Designing a minibinder against RimM

The site on ribosome maturation factor RimM from Ignavibacterium posed a mixed chemical problem. Hydrophobic side chains lay beside exposed backbone and an acidic tail, so a binder had to cover greasy surface while satisfying the polar groups it buried. All structures and binding changes here came from a computational model that assessed predicted interfaces, and none was measured.

Target sequence: MNDFFLIAKVVSVSVRDGFVKLKLFTDHPERFYTTKSIFVDFWGNKKKFLIEEILKRGDSYLLKLKNFSTERELQVFVGKEIFLKQKDLPPLEENSFYIHDLVGCKVFCADKFLGIVKDVLSTPANDVLEITDESNTTKLLPFVLKFFDEINPEQKIIFVKEDSGICDDED

Starting binder: SALRRLYRAGRRLIDRIIYGAYYALIKGRERLERSGDGRHFKRMSDDPENVAAWLFLLKMRRILRRRLRRAFERAERAERR

Folding the sequences together gives this model.
Amino acid sequence: MNDFFLIAKVVSVSVRDGFVKLKLFTDHPERFYTTKSIFVDFWGNKKKFLIEEILKRGDSYLLKLKNFSTERELQVFVGKEIFLKQKDLPPLEENSFYIHDLVGCKVFCADKFLGIVKDVLSTPANDVLEITDESNTTKLLPFVLKFFDEINPEQKIIFVKEDSGICDDED
Amino acid sequence: SALRRLYRAGRRLIDRIIYGAYYALIKGRERLERSGDGRHFKRMSDDPENVAAWLFLLKMRRILRRRLRRAFERAERAERR
């Protein structure tokens, strides 16, 4: 499966010649330094472009594409989304998961169904799973290693530990 | 019944307070953001401070819910007299 993964969006042309400014959608921006090419979506058509240089300036990232040097050439990229192919991604580190693999997972505590992961909520300290049952009751679970027995993205199943605290529901 | 509806509302209020306290402790509430695209990835945290804070708040949740249940049961018995 050769899925494309959204990693950034071009927000503007930089004052530095040949660069565009990026908004990142990844918590691991170092992946830009390990890949040689990216894909840009032009109304459903993914086109491949080669990376010439990546610079960090403050909290922003600047991208220079090979063979693009003028502001006029670069304006076509403003507002466009940047993707990597799955095969071009380095393997995920242990205990790391794609958001699309987590959303939709059925969550169990032993044999008890708790709900389905609706979203992954980002915070400065840690991420949180938003789990919703059929009654639209929401549970929040810190995305913390200690609280999980197993995360099976292929089967869309998550088992949480009983001592996570989310399993106790009297009534 | 009206009593049972109040009981359920009380349980939801306890949960709102506990989850709100958790976010305040980890300083993430005002900056809580929904994911825009499911193709990003996240790594699980192993921060022991977050674990301890969560478990403490869940202990408080259990205590508060138990007290609410006992109050509901007393009120239910009184209503049947």

The 81-residue binder had two helices joined by a long loop containing a short strand. Every mutation was made in the binder, and the partners named for its residues belong to the target.

1. The first candidate combined I26V, R39V and R61K. Ile26 had rested on Ala125, loop residue Arg39 had contacted Phe4 and Phe5, and Arg61 had grazed the acidic tail. This binder was expected to bind about as avidly as the running best, still the starting design. Val26 kept its contact, while Val39 traded a backbone hydrogen bond for packing on Ile7 and Leu89, perhaps an even exchange.

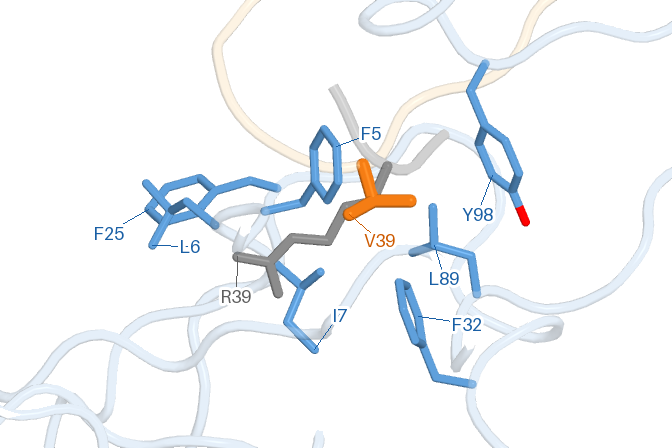
R39V near target Phe5, Ile7 and Leu89, with the old side chain gray, the new one orange and target residues blue. The close-ups each come from a single predicted structure, whose polar contacts are dashed; some don't hold up in repeat predictions, and the text doesn't count them.

2. Next came D37N, S45R and L58F. Asp37 had brushed Leu6 and Ile99, Ser45 had made backbone hydrogen bonds with Phe143 and Leu145, and Leu58 had covered Gly165. The predicted bottom line was binding essentially unaffected. Phe58 stayed on Gly165 and also reached Ile166, but Arg45 kept only the Leu145 bond.

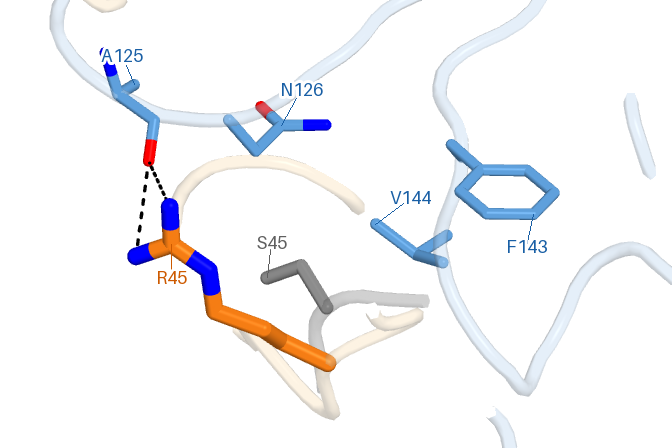
S45R beside target Asn126, Phe143 and Val144.

3. K27R, L32Q, S45N and R69D changed the same serine and residues that had skimmed Pro124, Leu121 and the tail. Modelled binding stayed put. Gln32 and Asp69 had no lasting partners, and Asn45 held the Leu145 bond. Position 45 probably tolerated substitution because it worked through its backbone.

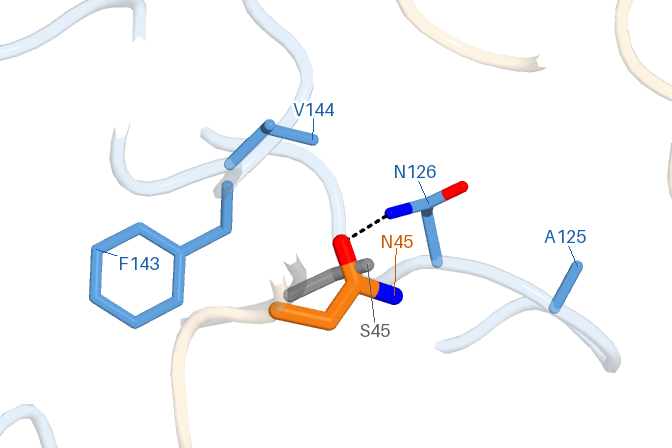
S45N beside target Ala125, Asn126 and Phe143.

4. Y22N, F41Y and M44R replaced a tyrosine lying on Pro142, a strand phenylalanine against Leu92 and Tyr98, and a methionine among Phe143, Leu145, Phe148 and Ile151. The candidate was predicted to bind less avidly than the running best, and could not be placed reliably. Putting charge in the methionine's greasy pocket was a plausible cause, though not an isolated one.

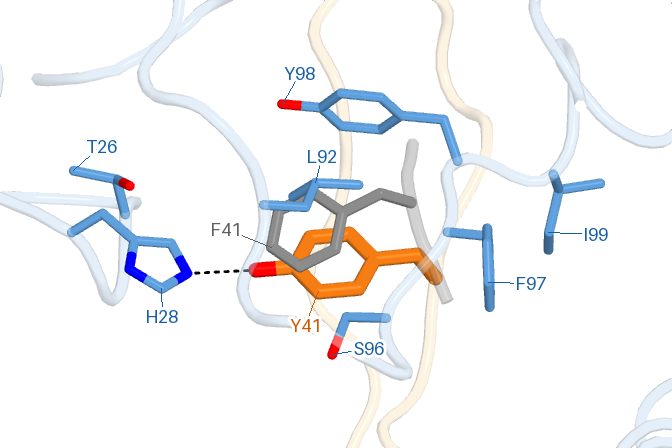
F41Y near target His28, Leu92 and Tyr98.

5. R11E, R31K, R34Y and R65G each removed an arginine. Arg11 and Arg65 had formed salt bridges with the tail, Arg34 had paired with Asp119 and Glu130, and Arg31 had grazed Ser122. The computed result was poorer binding, with no trustworthy structure. Losing so much positive charge opposite acidic surface may have been responsible.

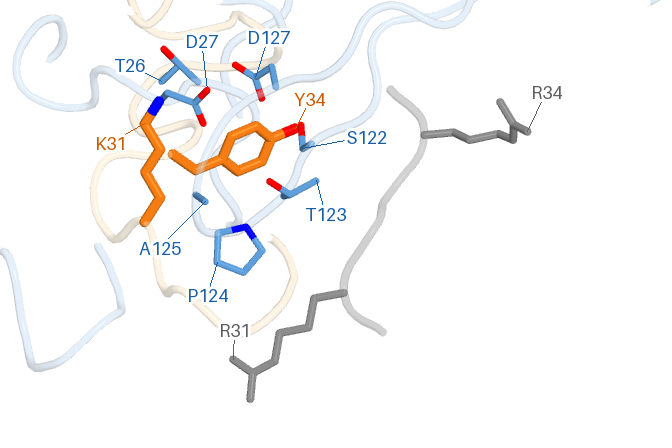
R34Y and R31K, overlaid on the earlier pose, near target Ser122, Pro124 and Asp127.

6. R11I, R31E, E33S and G38L revisited Arg11 and Arg31 and altered loop residues whose backbones had bonded to Ser122 and His100. Predicted binding held roughly level. Those bonds and the Arg11 salt bridges disappeared with little to replace them, suggesting that they were dispensable.

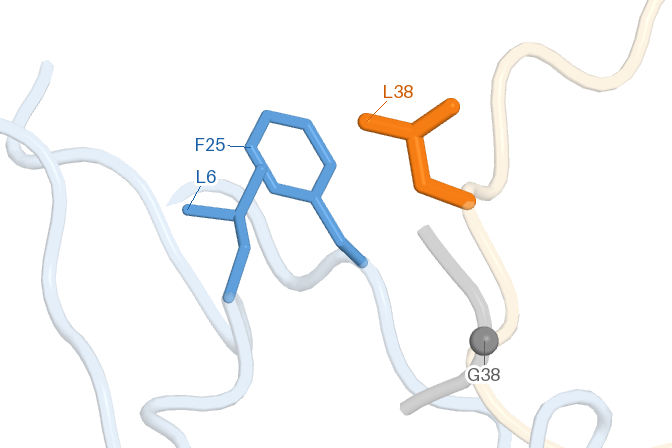
G38L near target Leu6 and Phe25.

7. R11L, N50M and L58M changed the tail-binding Arg11, an asparagine hydrogen-bonded to Asn126, and the leucine over Gly165. This binder was expected to bind more avidly, and it became the running best. Met58 stayed on Gly165, Leu11 and Met50 made only glancing contacts, and binder Arg61 gained a salt bridge to Asp169. The contacts did not clearly explain the gain.

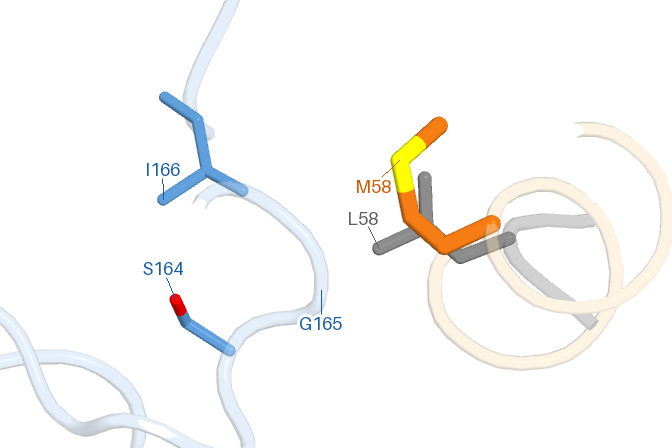
L58M beside target Ser164, Gly165 and Ile166.

8. L11A, Y19I and R62D followed. Tyr19, on the first helix, had packed against Lys139 and Leu140, while Leu11 and Arg62 had just reached the tail. The prediction was poorer binding, without a dependable pose. Isoleucine may have covered less than the aromatic ring, and Asp62 may have repelled the tail.

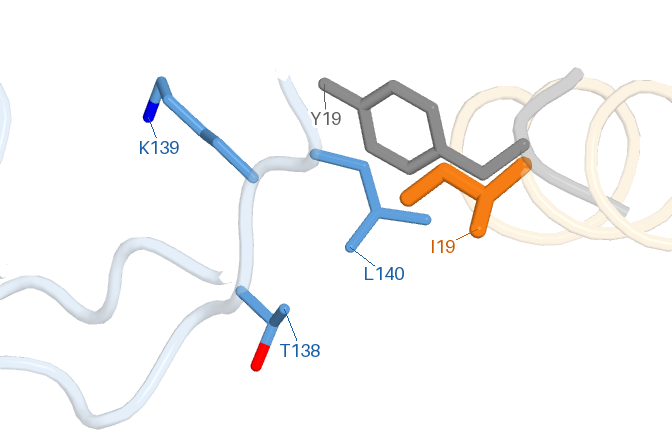
Y19I near target Thr138, Lys139 and Leu140.

9. E30F, R31K, G38R and H40R lay at the end of the first helix and along the loop. Glu30 had lacked a partner, Arg31 had contacted Pro124, Gly38 had brushed Ile99, and His40 had touched Phe5 and bonded to the Ile99 backbone. Predicted binding went up, and all four were carried forward. The binder shifted, laying Phe30 across Thr123, Pro124 and Ala125 and bringing its Tyr22 against Val128 and Leu140. This added nonpolar contact probably helped.

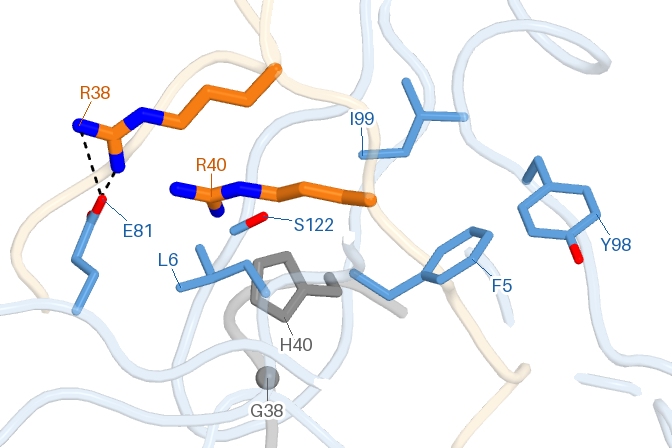
H40R and G38R near target Phe5, Ile99 and Ser122.

10. D15E, S35D, R38K and R61P came together. Asp15 had paired with Lys139, Ser35 had hydrogen-bonded to Asp119, Arg38 had been free, and Arg61 had paired with Asp168. The candidate was expected to bind far less avidly than the running best, and its placement was uncertain. Proline could have broken the second helix, and Asp35 could have repelled Asp119.

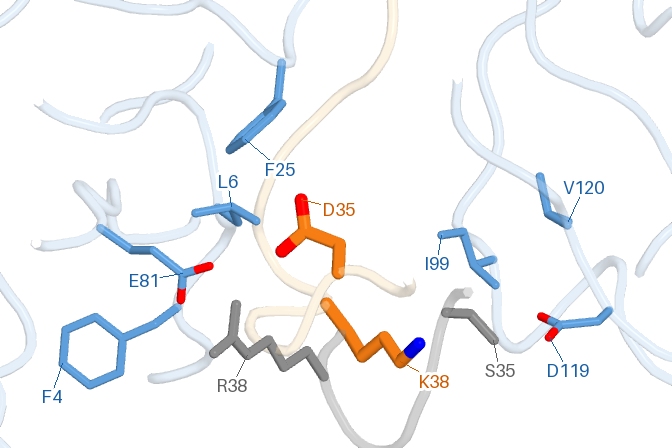
R38K and S35D, overlaid on the earlier pose, near target Ile99, Asp119 and Val120.

11. Y22W, R38K, F41I and K42I involved the tyrosine on Val128, Leu140 and Pro142, the free arginine, and the strand. There Phe41 had touched Leu92 and Ser96, and Lys42 had lain against Ile99 and Asp127. The modelled bottom line was improved binding, giving a new running best. Ile42 kept the backbone pairing with Phe97 and added Leu102, Val120 and Phe143, a patch that apparently suited a hydrophobic side chain. Ile41 packed on His28, Leu92 and Tyr98, Trp22 bonded to the Leu140 backbone, and Lys38 paired with Asp119, so credit could not be assigned singly.

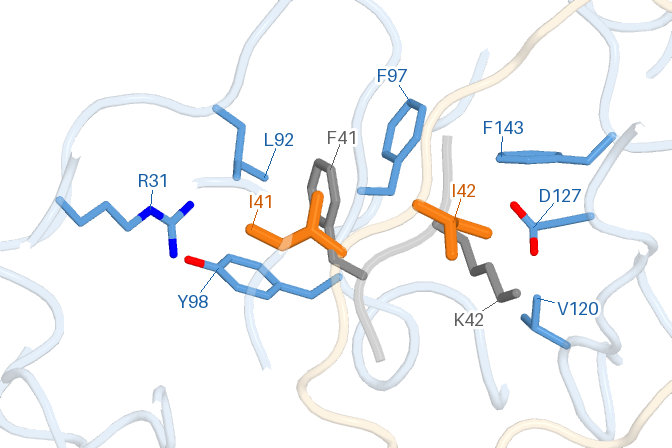
K42I and F41I among target Leu92, Tyr98, Val120 and Phe143.

12. Y7N, R34I, I41N and W54K replaced an unengaged tyrosine, the arginine bridging Asp119 and Glu130, the isoleucine on Leu92 and Tyr98, and a second-helix tryptophan against Leu141, Pro142, Phe147 and Ile166. Predicted binding fell sharply, and no reliable arrangement emerged. Polar side chains at 41 and 54 probably served those hydrophobic patches poorly.

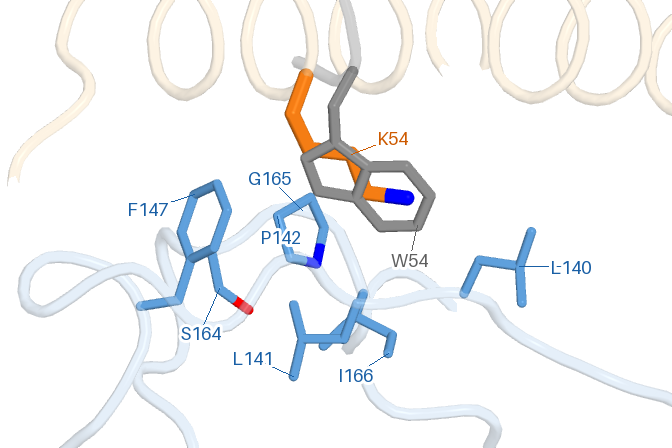
W54K near target Leu141, Pro142, Phe147 and Ile166.

13. R40E and W54Y changed that tryptophan and an arginine that had contacted Ile99 and paired with Asp127. This binder was predicted to bind more avidly and became the running best. Tyr54 retained most of the packing and hydrogen-bonded to the backbone of Ile166 as well as Ser164. Glu40, despite lying near Asp27, engaged target Thr26 and Arg31. Either set of new polar contacts could have contributed.

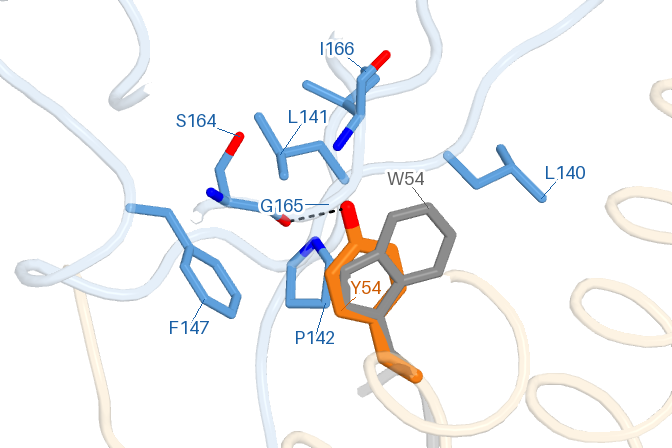
W54Y among target Pro142, Phe147, Ser164 and Ile166.

14. I26L, E40R, I42Y and R62A altered the isoleucine on Val128 and Leu140, the new glutamate, the strand isoleucine in its hydrophobic patch, and an arginine grazing Asp169. The computed outcome was poorer binding. Leu26 kept its partners, but Arg40 gave up Thr26 and target Arg31 for Ser122 and Asp127. Tyr42 added hydrogen bonds yet lost Leu102, perhaps fitting less well than isoleucine.

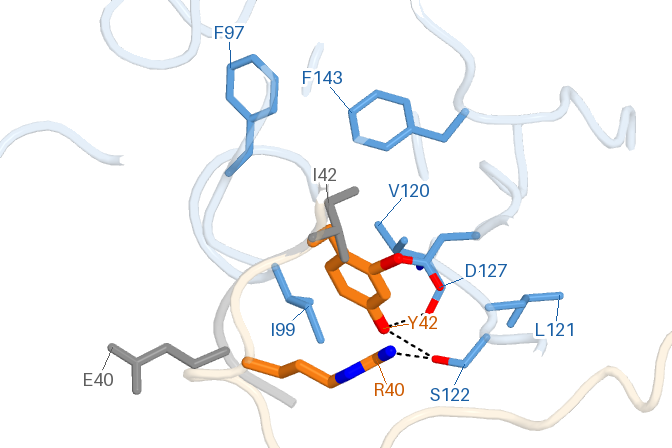
I42Y and E40R near target Ile99, Val120, Ser122 and Asp127.

15. L32Y, R39D, R43H and L55I replaced residues packed on Leu121, Ser96 and Phe147, along with Arg39, which by then bonded to Ser122 and Asp127. Modelled binding dropped steeply. Tyr32 left Leu121 and Asp39 turned to Phe5, while His43 and Ile55 kept their predecessors' partners. The loop's loosened hold around Leu121 and Asp127 was a likely cause.

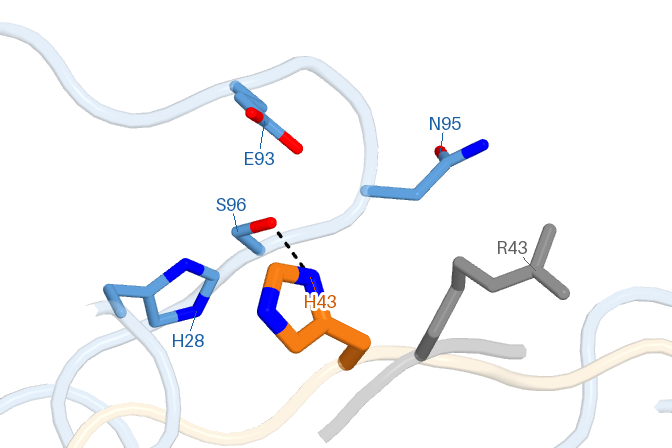
R43H near target Glu93, Asn95 and Ser96.

16. D37P, K38P and I42R changed an aspartate brushing Phe25, a lysine now backbone-bonded to Asp27, and the strand isoleucine. The candidate was expected to bind far less avidly than the running best. Arg42 gained a salt bridge to Asp127 but lost Leu102, Val120 and Phe143, apparently a poor trade. The prolines made new contacts but may also have strained the loop.

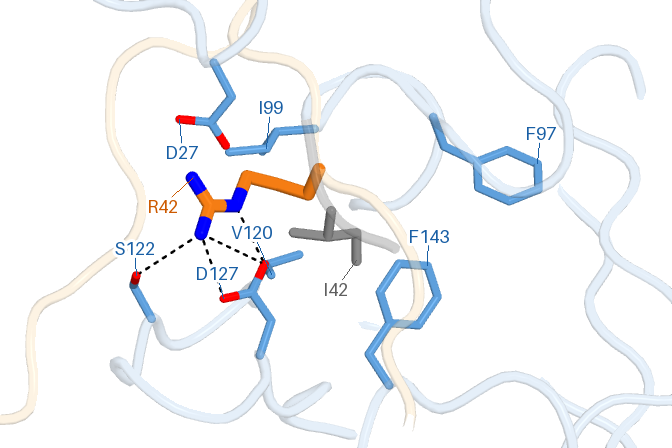
I42R near target Ile99, Val120, Asp127 and Phe143.

The overall best was candidate 13, predicted to bind far better than the start, with a confidently modelled interface. It carried R11L, Y22W, E30F, R31K, G38K, H40E, F41I, K42I, N50M, W54Y and L58M.

Final binder: SALRRLYRAGLRLIDRIIYGAWYALIKGRFKLERSGDKREIIRMSDDPEMVAAYLFLMKMRRILRRRLRRAFERAERAERR

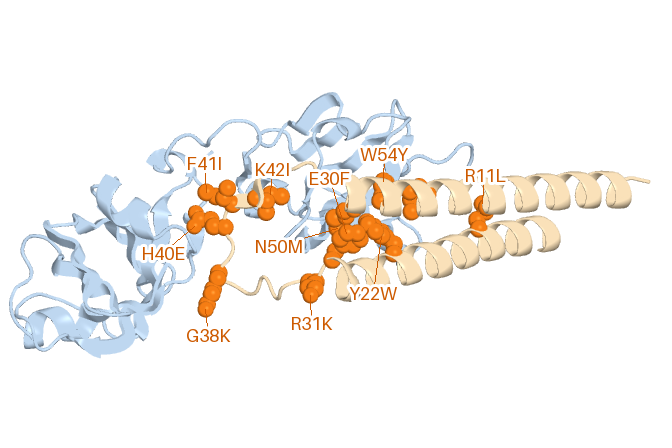
The final complex, with the target pale blue, the binder pale orange and side chains differing from the start as orange spheres.

The predictions favored a binder strand paired with target Phe97 and anchored by nonpolar side chains: isoleucine at 41 against Leu92 and Tyr98, isoleucine at 42 against Leu102, Val120 and Phe143, and methionine at 44 against Leu145, Phe148 and Ile151. They favored aromatics at 19, 22 and 23 around target Leu140, and tyrosine at 54, whose ring could pack on Pro142 and Phe147 while its hydroxyl reached backbone. At the rim, they favored glutamate at 40 near target Arg31, arginine at 39 near Asp127, and second-helix arginines facing the acidic tail.

Because mutations came in groups, these preferences remained inferences. The changes to avoid were those that accompanied predicted losses: charged or small polar residues at the hydrophobic anchors, acidic residues facing target carboxylates with no positive partner nearby, and prolines in the second helix or just before the strand.